A binder for this site on a kinase from Rotaria sp. Silwood1 faced a mixed chemical problem. The surface was mostly helical, with glutamates, lysines and an arginine lying among aromatic and aliphatic side chains. Covering its oily parts meant also accommodating nearby charges, which are costly to take out of water without a partner.

Target sequence: MSKINPWSLQLCKKQAEKIYRQLIGDENVTVPQKYILLENVTARFRYPCILDLKMGIRQYADIDSDKKRQSKIQKCETSTSSTLGVRLCGMQVYQVDSGRYMFTDKYRGRILTIDGFRSALVQFFDNGRTKRLDVLPGIIERLESLYETISSLPKYRFYSGSLLIVYDGLPQSNLIDVRMIDFAHSIYAPMTDETSASNNHIGPDKGYLFGLERLIVVLKDILNEEKKSLATINIDN

Starting nanobody: QVQLVESGGGLVQAGGSLRLSCAASGFTFEDHRMAWYRQAPGKEREWVAAIFFSGSSTKYADSVKGRFTISRDNAKNTVYLQMNSLKPEDTAVYYCYVLTVDDYWGQGTQVTVSA

This is the structural model for those sequences.
């Protein structure tokens, strides 16, 4: 019998299926593979708070059909993907007072402005009573380590890749995870490009790295602003 | 226009120290990770160290851990590489690097470590 909580499994399964259907219209990609990955990521969390981000400025692969390519270009041009290199695809946040999850779907995420994206990230850390600033430093450290890893992988591209940020909604838990998923469109350039016709395959994935850095900037800004707010209250007249 | 200008290279004996500087302009310096790379004759360019904004998070290649220290001064738009306990294998041209929407490299500064 699995160590996975059956209620957590059912929630992760429903959330992953919903997000998957909303993000990818390609019926060739199997839904069960994404459910199994999400089960493994969230199995050790009591109340998994999950942030699903789409990374990069370019999110179509060279092998995508013309129709699929145009759809992905439209999504990038009309969202924070074109400005920040990252957009919100969905999130769930455990609310300590109600014992229920707050959700944001990909359609709300896709239309966010830069300020809206920042506000959504603040909401991701807001459990209805406090902001979980305690998990932010660890998440940022994991993102910086991921940046260095991707920087060391020339000729790899992570088009349409998802980045999951997870923390435990149980207030006294400091458990976190940061994980890349959804590798269906990842490409190793030496296998697909014998010519120098595409500069996109020279060096590491610059679009992914750009989005990752913008995400880290936003998260550090959130941490700094919330610390200033606490310091102002403590100066209490 | 992004510009990166390295300085501080030179000739030093093994066991010695050098401090490299990189003056940056043309972008919001405090919002970007800065890095040092180096290239020895006949070898590919290799990553040496990186520093994220505010200076609190640094990463180093294994070959330089404990000997090199990267730092930054956001008020001066300058990143530094303090190189201690230098070895002949540290001989290389050292490059300052930033990735904004595109990547940018300085022209490099030569470091030569004699036996």
């Amino acid at each position: 019998m699995s160590k996975i909580n059956p209620w957590s499994l059912q929630l992760c399964k429903k959330q992953a299926e919903k997000i998957y259907r909303q993000l990818i219209g390609d019926e060739n990609v199997t839904v069960p593979q994404k459910y199994i990955l999400l089960e493994n990521v969230t199995a050790r969390f009591r109340y998994p708070c999950i942030l699903d981000l789409k990374m990069g400025i370019r999110q179509y692969a060279d092998i995508d059909s013309d129709k699929k390519r145009q759809s992905k270009i439209q999504k990038c041009e009309t969202s924070t993907s074109s400005t920040l290199g990252v957009r919100l695809c969905g999130m769930q946040v455990y609310q300590v007072d109600s014992g229920r999850y707050m959700f944001t779907d990909k359609y709300r995420g896709r239309i966010l402005t830069i300020d809206g994206f920042r506000s959504a990230l603040v909401q991701f850390f807001d459990n209805g009573r406090t902001k979980r600033l305690d998990v932010l430093p660890g998440i940022i450290e994991r993102l910086e380590s991921l940046y260095e890893t991707i920087s060391s992988l020339p000729k790899y591209r992570f088009y349409s890749g998802s980045l999951l940020i997870v923390y435990d909604g149980l207030p006294q838990s400091n458990l976190i995870d940061v994980r890349m998923i959804d590798f269906a469109h990842s490409i190793y350039a030496p296998m697909t490009d014998e010519t120098s016709a595409s500069n996109n395959h020279i060096g590491p994935d610059k679009g992914y790295l750009f989005g990752l850095e913008r995400l880290i900037v936003v998260l550090k800004d959130i941490l700094n602003e919330e610390k200033k707010s606490l310091a102002t209250i403590n100066i209490d007249n | 226009q992004v510009q990166l200008v390295e300085s501080g290279g030179g000739l030093v004996q093994a066991g010695g120290s050098l401090r490299l500087s990189c003056a940056a302009s043309g972008f919001t310096f405090e919002d970007h990770r800065m890095a040092w790379y180096r290239q020895a004759p006949g070898k590919e360019r290799e990553w040496v160290a990186a520093i994220f904004f505010s200076g609190s998070s640094t990463k180093y290649a294994d070959s330089v851990k404990g000997r090199f220290t990267i730092s930054r001064d956001n008020a001066k738009n300058t990143v530094y590489l303090q190189m201690n306990s230098l070895k002949p294998e540290d001989t290389a041209v050292y490059y300052c690097y930033v990735l904004t929407v595109d990547d940018y490299w300085g022209q490099g500064t030569q470091v030569t470590v004699s036996a």

All structures and changes in binding described here were computed, not measured in the lab. Residues are numbered sequentially along each chain, without an antibody numbering scheme.

In the starting model, R33 of the nanobody's CDR1 paired with target E148. From CDR2, F52 lay against target E144 and Y147, and F53 against a helix carrying target V217. From CDR3, L99, V101 and D103 together covered target K206, L209 and F210.

For F53W, the predicted effect on binding was a large decrease. The phenylalanine had rested on target E213, I216, V217 and K220, a hydrophobic patch flanked by charges. With tryptophan, the nanobody could not be placed reliably on the target, so there were no new contacts to inspect. The larger double ring may have been too bulky for this patch.

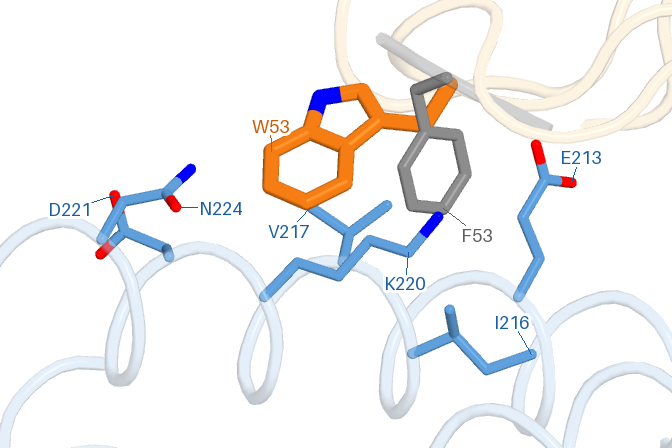
F53W near target E213, I216, V217 and K220, with the old side chain in gray, the new one in orange and target residues in blue. Dashes in these pictures mark polar contacts in a single prediction; the description keeps to bonds found in a majority of the models.

The F52Y mutant was expected to bind far less avidly than the starting design. Tyrosine added only a hydroxyl to the ring that had met target E144 and Y147, yet no convincing complex emerged. That hydroxyl may have lacked room or a hydrogen-bonding partner. The starting sequence was kept.

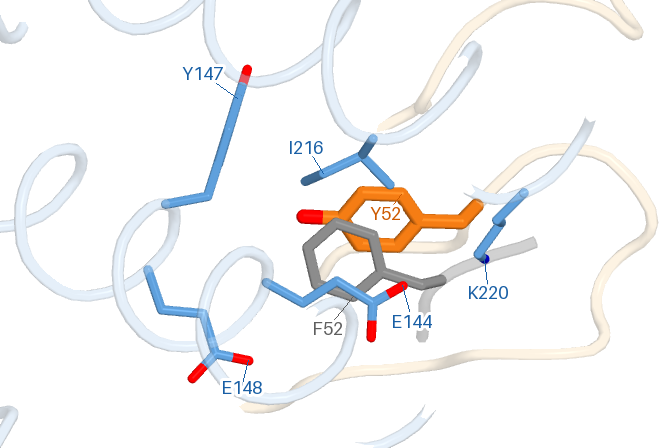
F52Y beside target E144, Y147 and E148.

After F53P+V101R+D103P, the modelled interface was much more stable, and this became the best design so far. P53 kept only target V217 from the phenylalanine's patch. R101 lay against target F210, as valine had, and added hydrogen bonds to the backbone of target S82 and T83. P103 gave up the salt bridge to target K206 and only grazed it. Arginine plausibly suited its place because its long stem can pack on a ring while its tip donates hydrogen bonds, and the prolines may have stiffened their loops. Since the changes came together, none could take the credit alone.

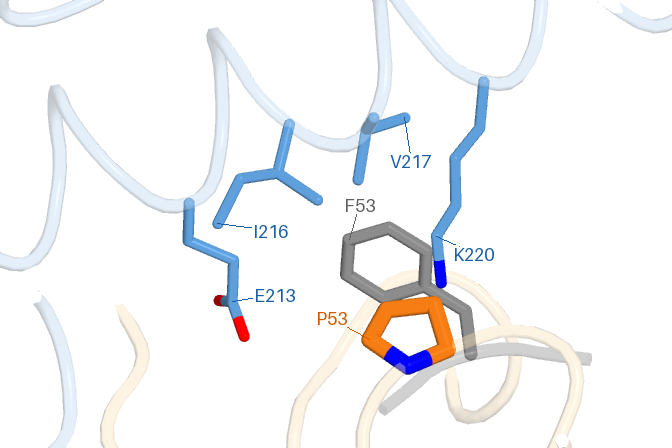
F53P with target E213, I216, V217 and K220.

In the K59R+L99Y+P103I variant, the predicted interaction was greatly weakened. K59 in CDR2 had hydrogen-bonded to target S145 and leaned on E148, while L99 had sat against target K206 and L209, and P103 had made little contact. No dependable binding arrangement was found. All three replacements were larger, so crowding was a possible cause, though its source could not be located.

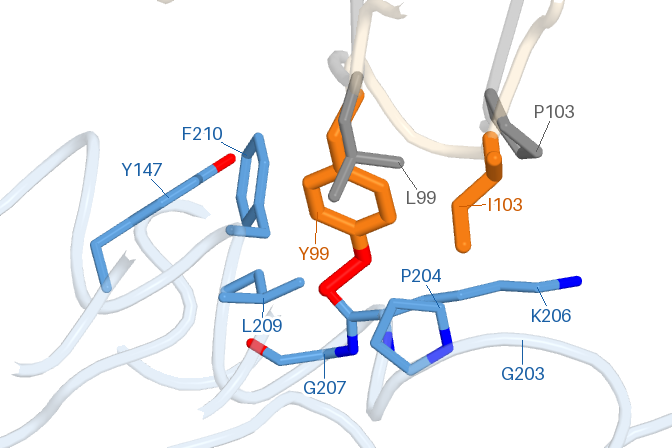
L99Y and P103I around target K206, L209 and F210.

For S54T+R101G+P103T, the computed result was a steep fall in binding, with no trustworthy model of the complex. Glycine removed the side chain that had reached target S82, T83 and F210, whereas S54 and P103 had only brushed target K220 and K206, respectively. Losing the arginine was a natural explanation, but either threonine could also have disturbed its loop.

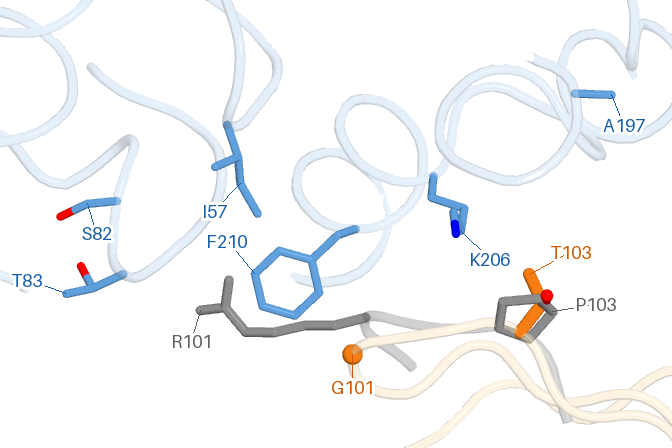
R101G and P103T near target S82, T83, K206 and F210.

The S54G mutant was predicted to bind more avidly than the best design so far, and the change was carried forward. Serine at this CDR2 position had scarcely reached target K220, and glycine made no lasting contact, so direct contacts did not explain the gain. Glycine can adopt backbone angles that strain other residues, which may have helped the loop turn next to P53.

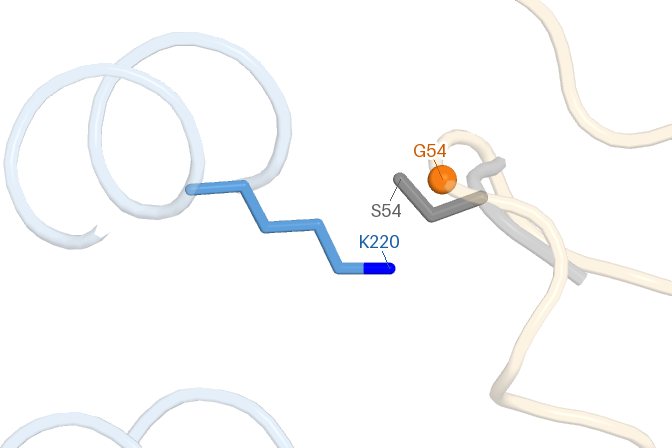
S54G next to target K220.

The interface after D31Y+R33S+R101V was predicted to be far less stable. D31 had made a backbone hydrogen bond to target R214 and touched V217. R33 had lain against target Y147, with a salt bridge to E148 and a backbone hydrogen bond to E213. Serine could not supply that charge pair, nor could valine replace the hydrogen bond from R101 to target S82. The variant had no reliable placement, and either loss, or the bulky new tyrosine, might have been responsible.

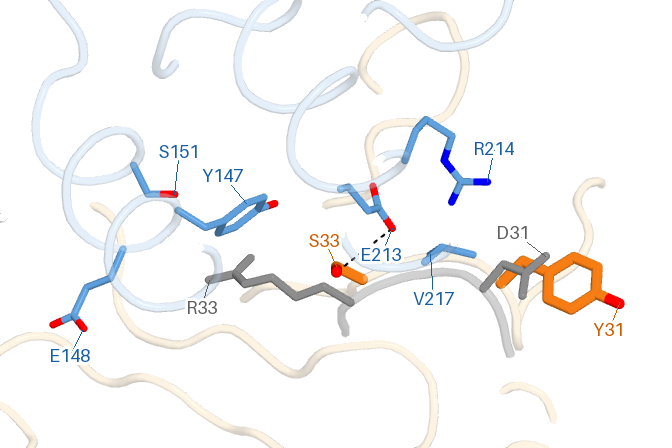
R33S and D31Y among target Y147, E148, E213, R214 and V217.

In the L99M variant, the modelled interaction was severely weakened. Leucine had fitted against target K206 and L209, but methionine yielded no credible complex. The two are hydrophobic and similar in size, so the result suggested that shape mattered: leucine is branched and compact, while methionine is unbranched and loses more freedom on packing. It also made L99Y a stronger suspect in the earlier triple change.

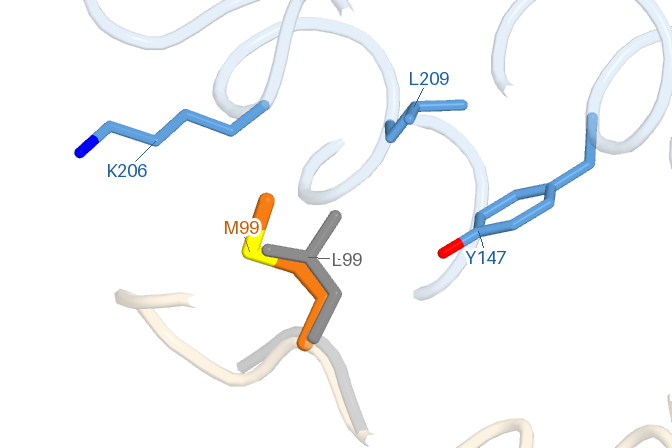
L99M, laid onto the earlier design's pose, with target Y147, K206 and L209.

For P53H, the prediction was a decrease in binding. Histidine kept the backbone hydrogen bond to target K220 that proline now made, and widened the packing from target V217 alone to include I216 and K220. Touching more of the target was therefore no guarantee of improvement. Proline's restraint on the loop may have been worth more, or the polar ring may have suited this oily patch poorly. Proline stayed.

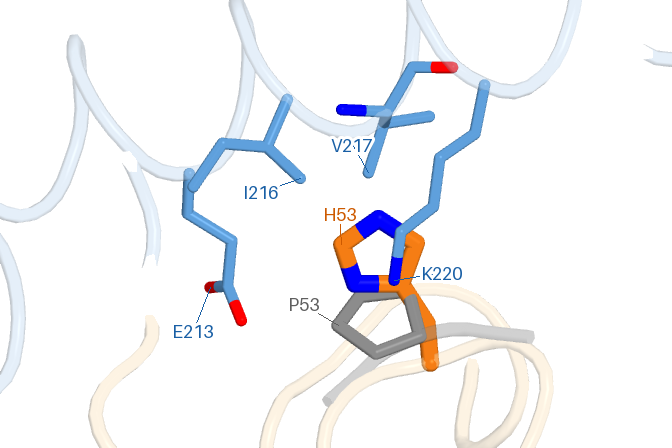
P53H against target I216, V217 and K220.

The R33S+P53S+R101Y mutant was expected to bind much less avidly than the best design so far, and its position on the target was left uncertain. The changes removed the positive partner of target E148, the proline ring on target V217 and the arginine tip that reached target S82. Tyrosine could in principle have packed against target F210, but any such benefit did not rescue this combination.

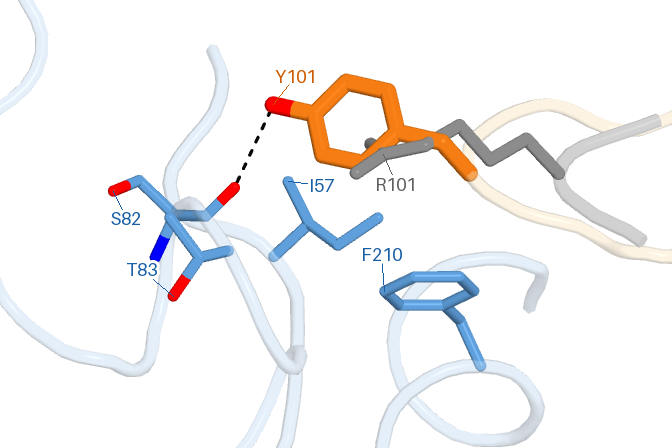
R101Y near target I57, S82, T83 and F210.

With F52Y, now made in the design carrying P53 and G54, the computed interface was again far less stable. F52 had been nestled against target E144, Y147 and E148, and tyrosine once more gave no dependable complex. The same outcome in two versions of CDR2 suggested a local intolerance of the hydroxyl.

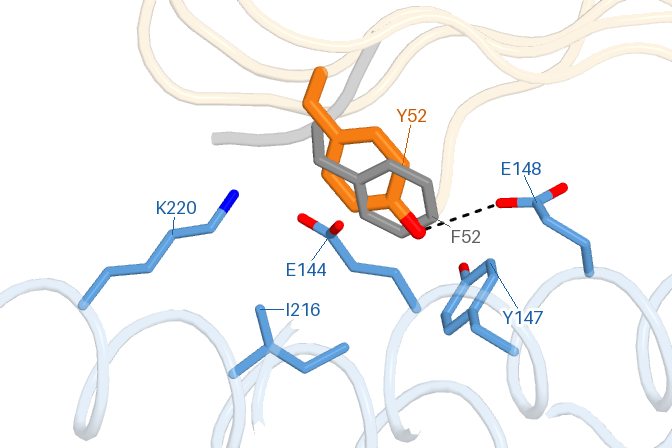
F52Y with target E144, Y147, E148, I216 and K220.

In the P53F+R101V+P103D variant, the predicted interaction was much weaker. These changes restored the starting sequence except for G54. F53 again spread over target E213, I216, V217 and K220, D103 recovered its salt bridge to target K206, and binder S56 gained a hydrogen bond to target K220. V101 still met target F210 but lacked the bond to S82. The regained contacts apparently counted for less than the arginine and prolines together, so those were retained.

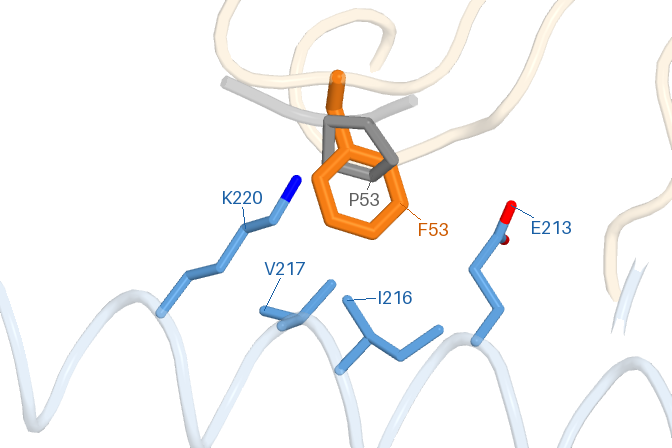
P53F beside target E213, I216, V217 and K220.

For R33M+P53F+R101V, the computed effect was a large loss of binding, and no bound arrangement could be trusted. Methionine offered a long stem for target Y147 but no charge for target E148, consistent with a need for the salt bridge. However, P53 and R101 were lost too, and a design lacking both had already fared badly with R33 intact, so the cost of methionine itself remained unknown.

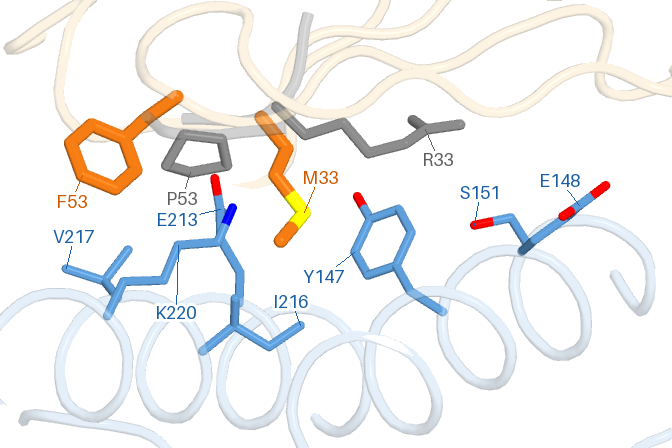
R33M and P53F near target Y147, E148, E213 and V217.

The D102Q mutant was predicted to bind about as avidly as the best design so far. D102 in CDR3 had formed a salt bridge with target K206, the lysine originally paired with binder D103. Glutamine held no steady contact, while binder K59 gained packing against target E144. The bridge may have contributed little, as is common for charge pairs near water, or the new contact may have offset its loss. D102 was kept.

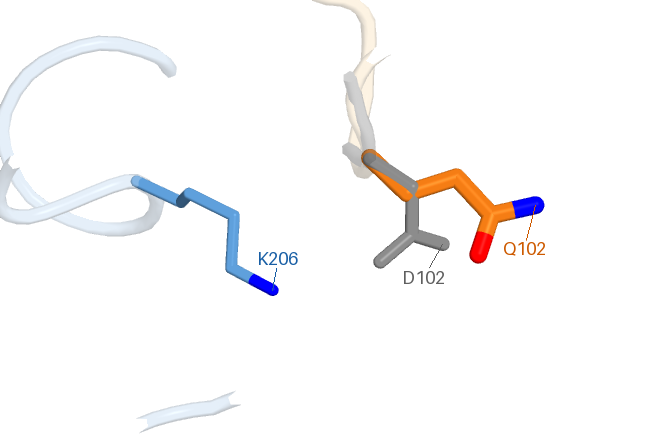
D102Q next to target K206.

After D31N, the modelled interface was about as stable as before. Asparagine preserved both the backbone hydrogen bond to target R214 and the packing on target V217. A backbone bond needs no side-chain charge, and the two residues have nearly the same shape, which probably explained the tolerance. The change was not adopted.

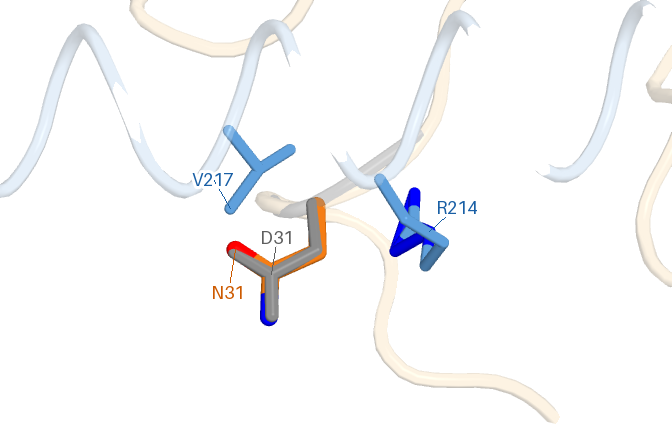
D31N with target R214 and V217.

In the F52V variant, the predicted interaction was sharply weakened, leaving no reliable placement of the nanobody. Valine was still hydrophobic but probably too short to cover target E144, Y147 and E148 as the ring had. Together with the tyrosine results, this pointed to a close fit around phenylalanine.

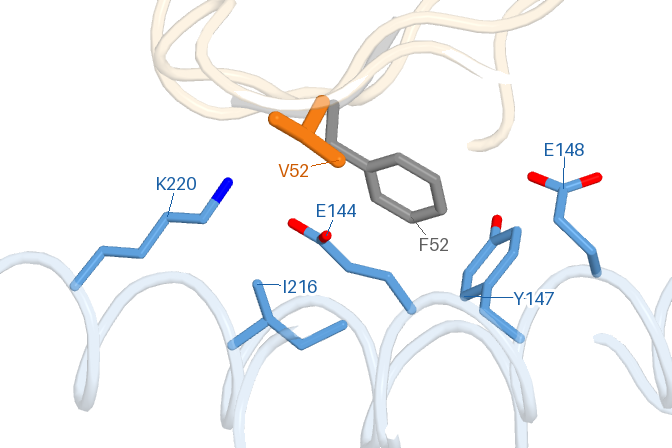
F52V, laid onto the earlier design's pose, near target E144, Y147 and E148.

The best design overall carried F53P+S54G+V101R+D103P. Its interface was modelled with confidence, and it was predicted to bind far better than the starting nanobody.

Final sequence: QVQLVESGGGLVQAGGSLRLSCAASGFTFEDHRMAWYRQAPGKEREWVAAIFPGGSSTKYADSVKGRFTISRDNAKNTVYLQMNSLKPEDTAVYYCYVLTRDPYWGQGTQVTVSA

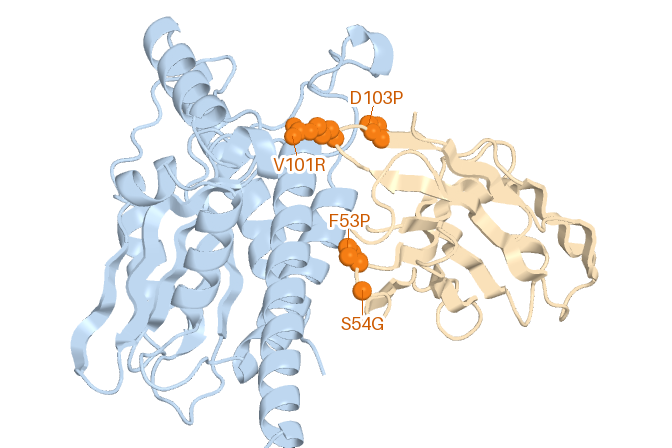
The whole final complex, with the target in pale blue, the binder in pale orange and side chains that differ from the start as orange spheres.

For this target, the predictions favored closely fitted hydrophobic side chains at two binder positions: phenylalanine at 52, against target E144, Y147 and E148, and leucine at 99, against target K206 and L209. They also favored designs with arginine at 33, spanning target Y147 and E148, and at 101, spanning target F210 and the S82 backbone. Each arginine combined aromatic packing with a polar bond, although neither was changed in isolation. In CDR2, proline at 53 over target V217, followed by glycine at 54, was the preferred pair. Binder S57 and K59 supplied hydrogen bonds to target E144 and S145, but their individual worth, like that of P103, was untested.

The negative charges at binder positions 31 and 102 each appeared dispensable. The predictions argued against larger rings at 53, a hydroxyl or a short side chain at 52, methionine at 99, and combinations that removed either arginine. They favored preserving side-chain fit and the proline-containing loops, even where an alternative touched more of the target.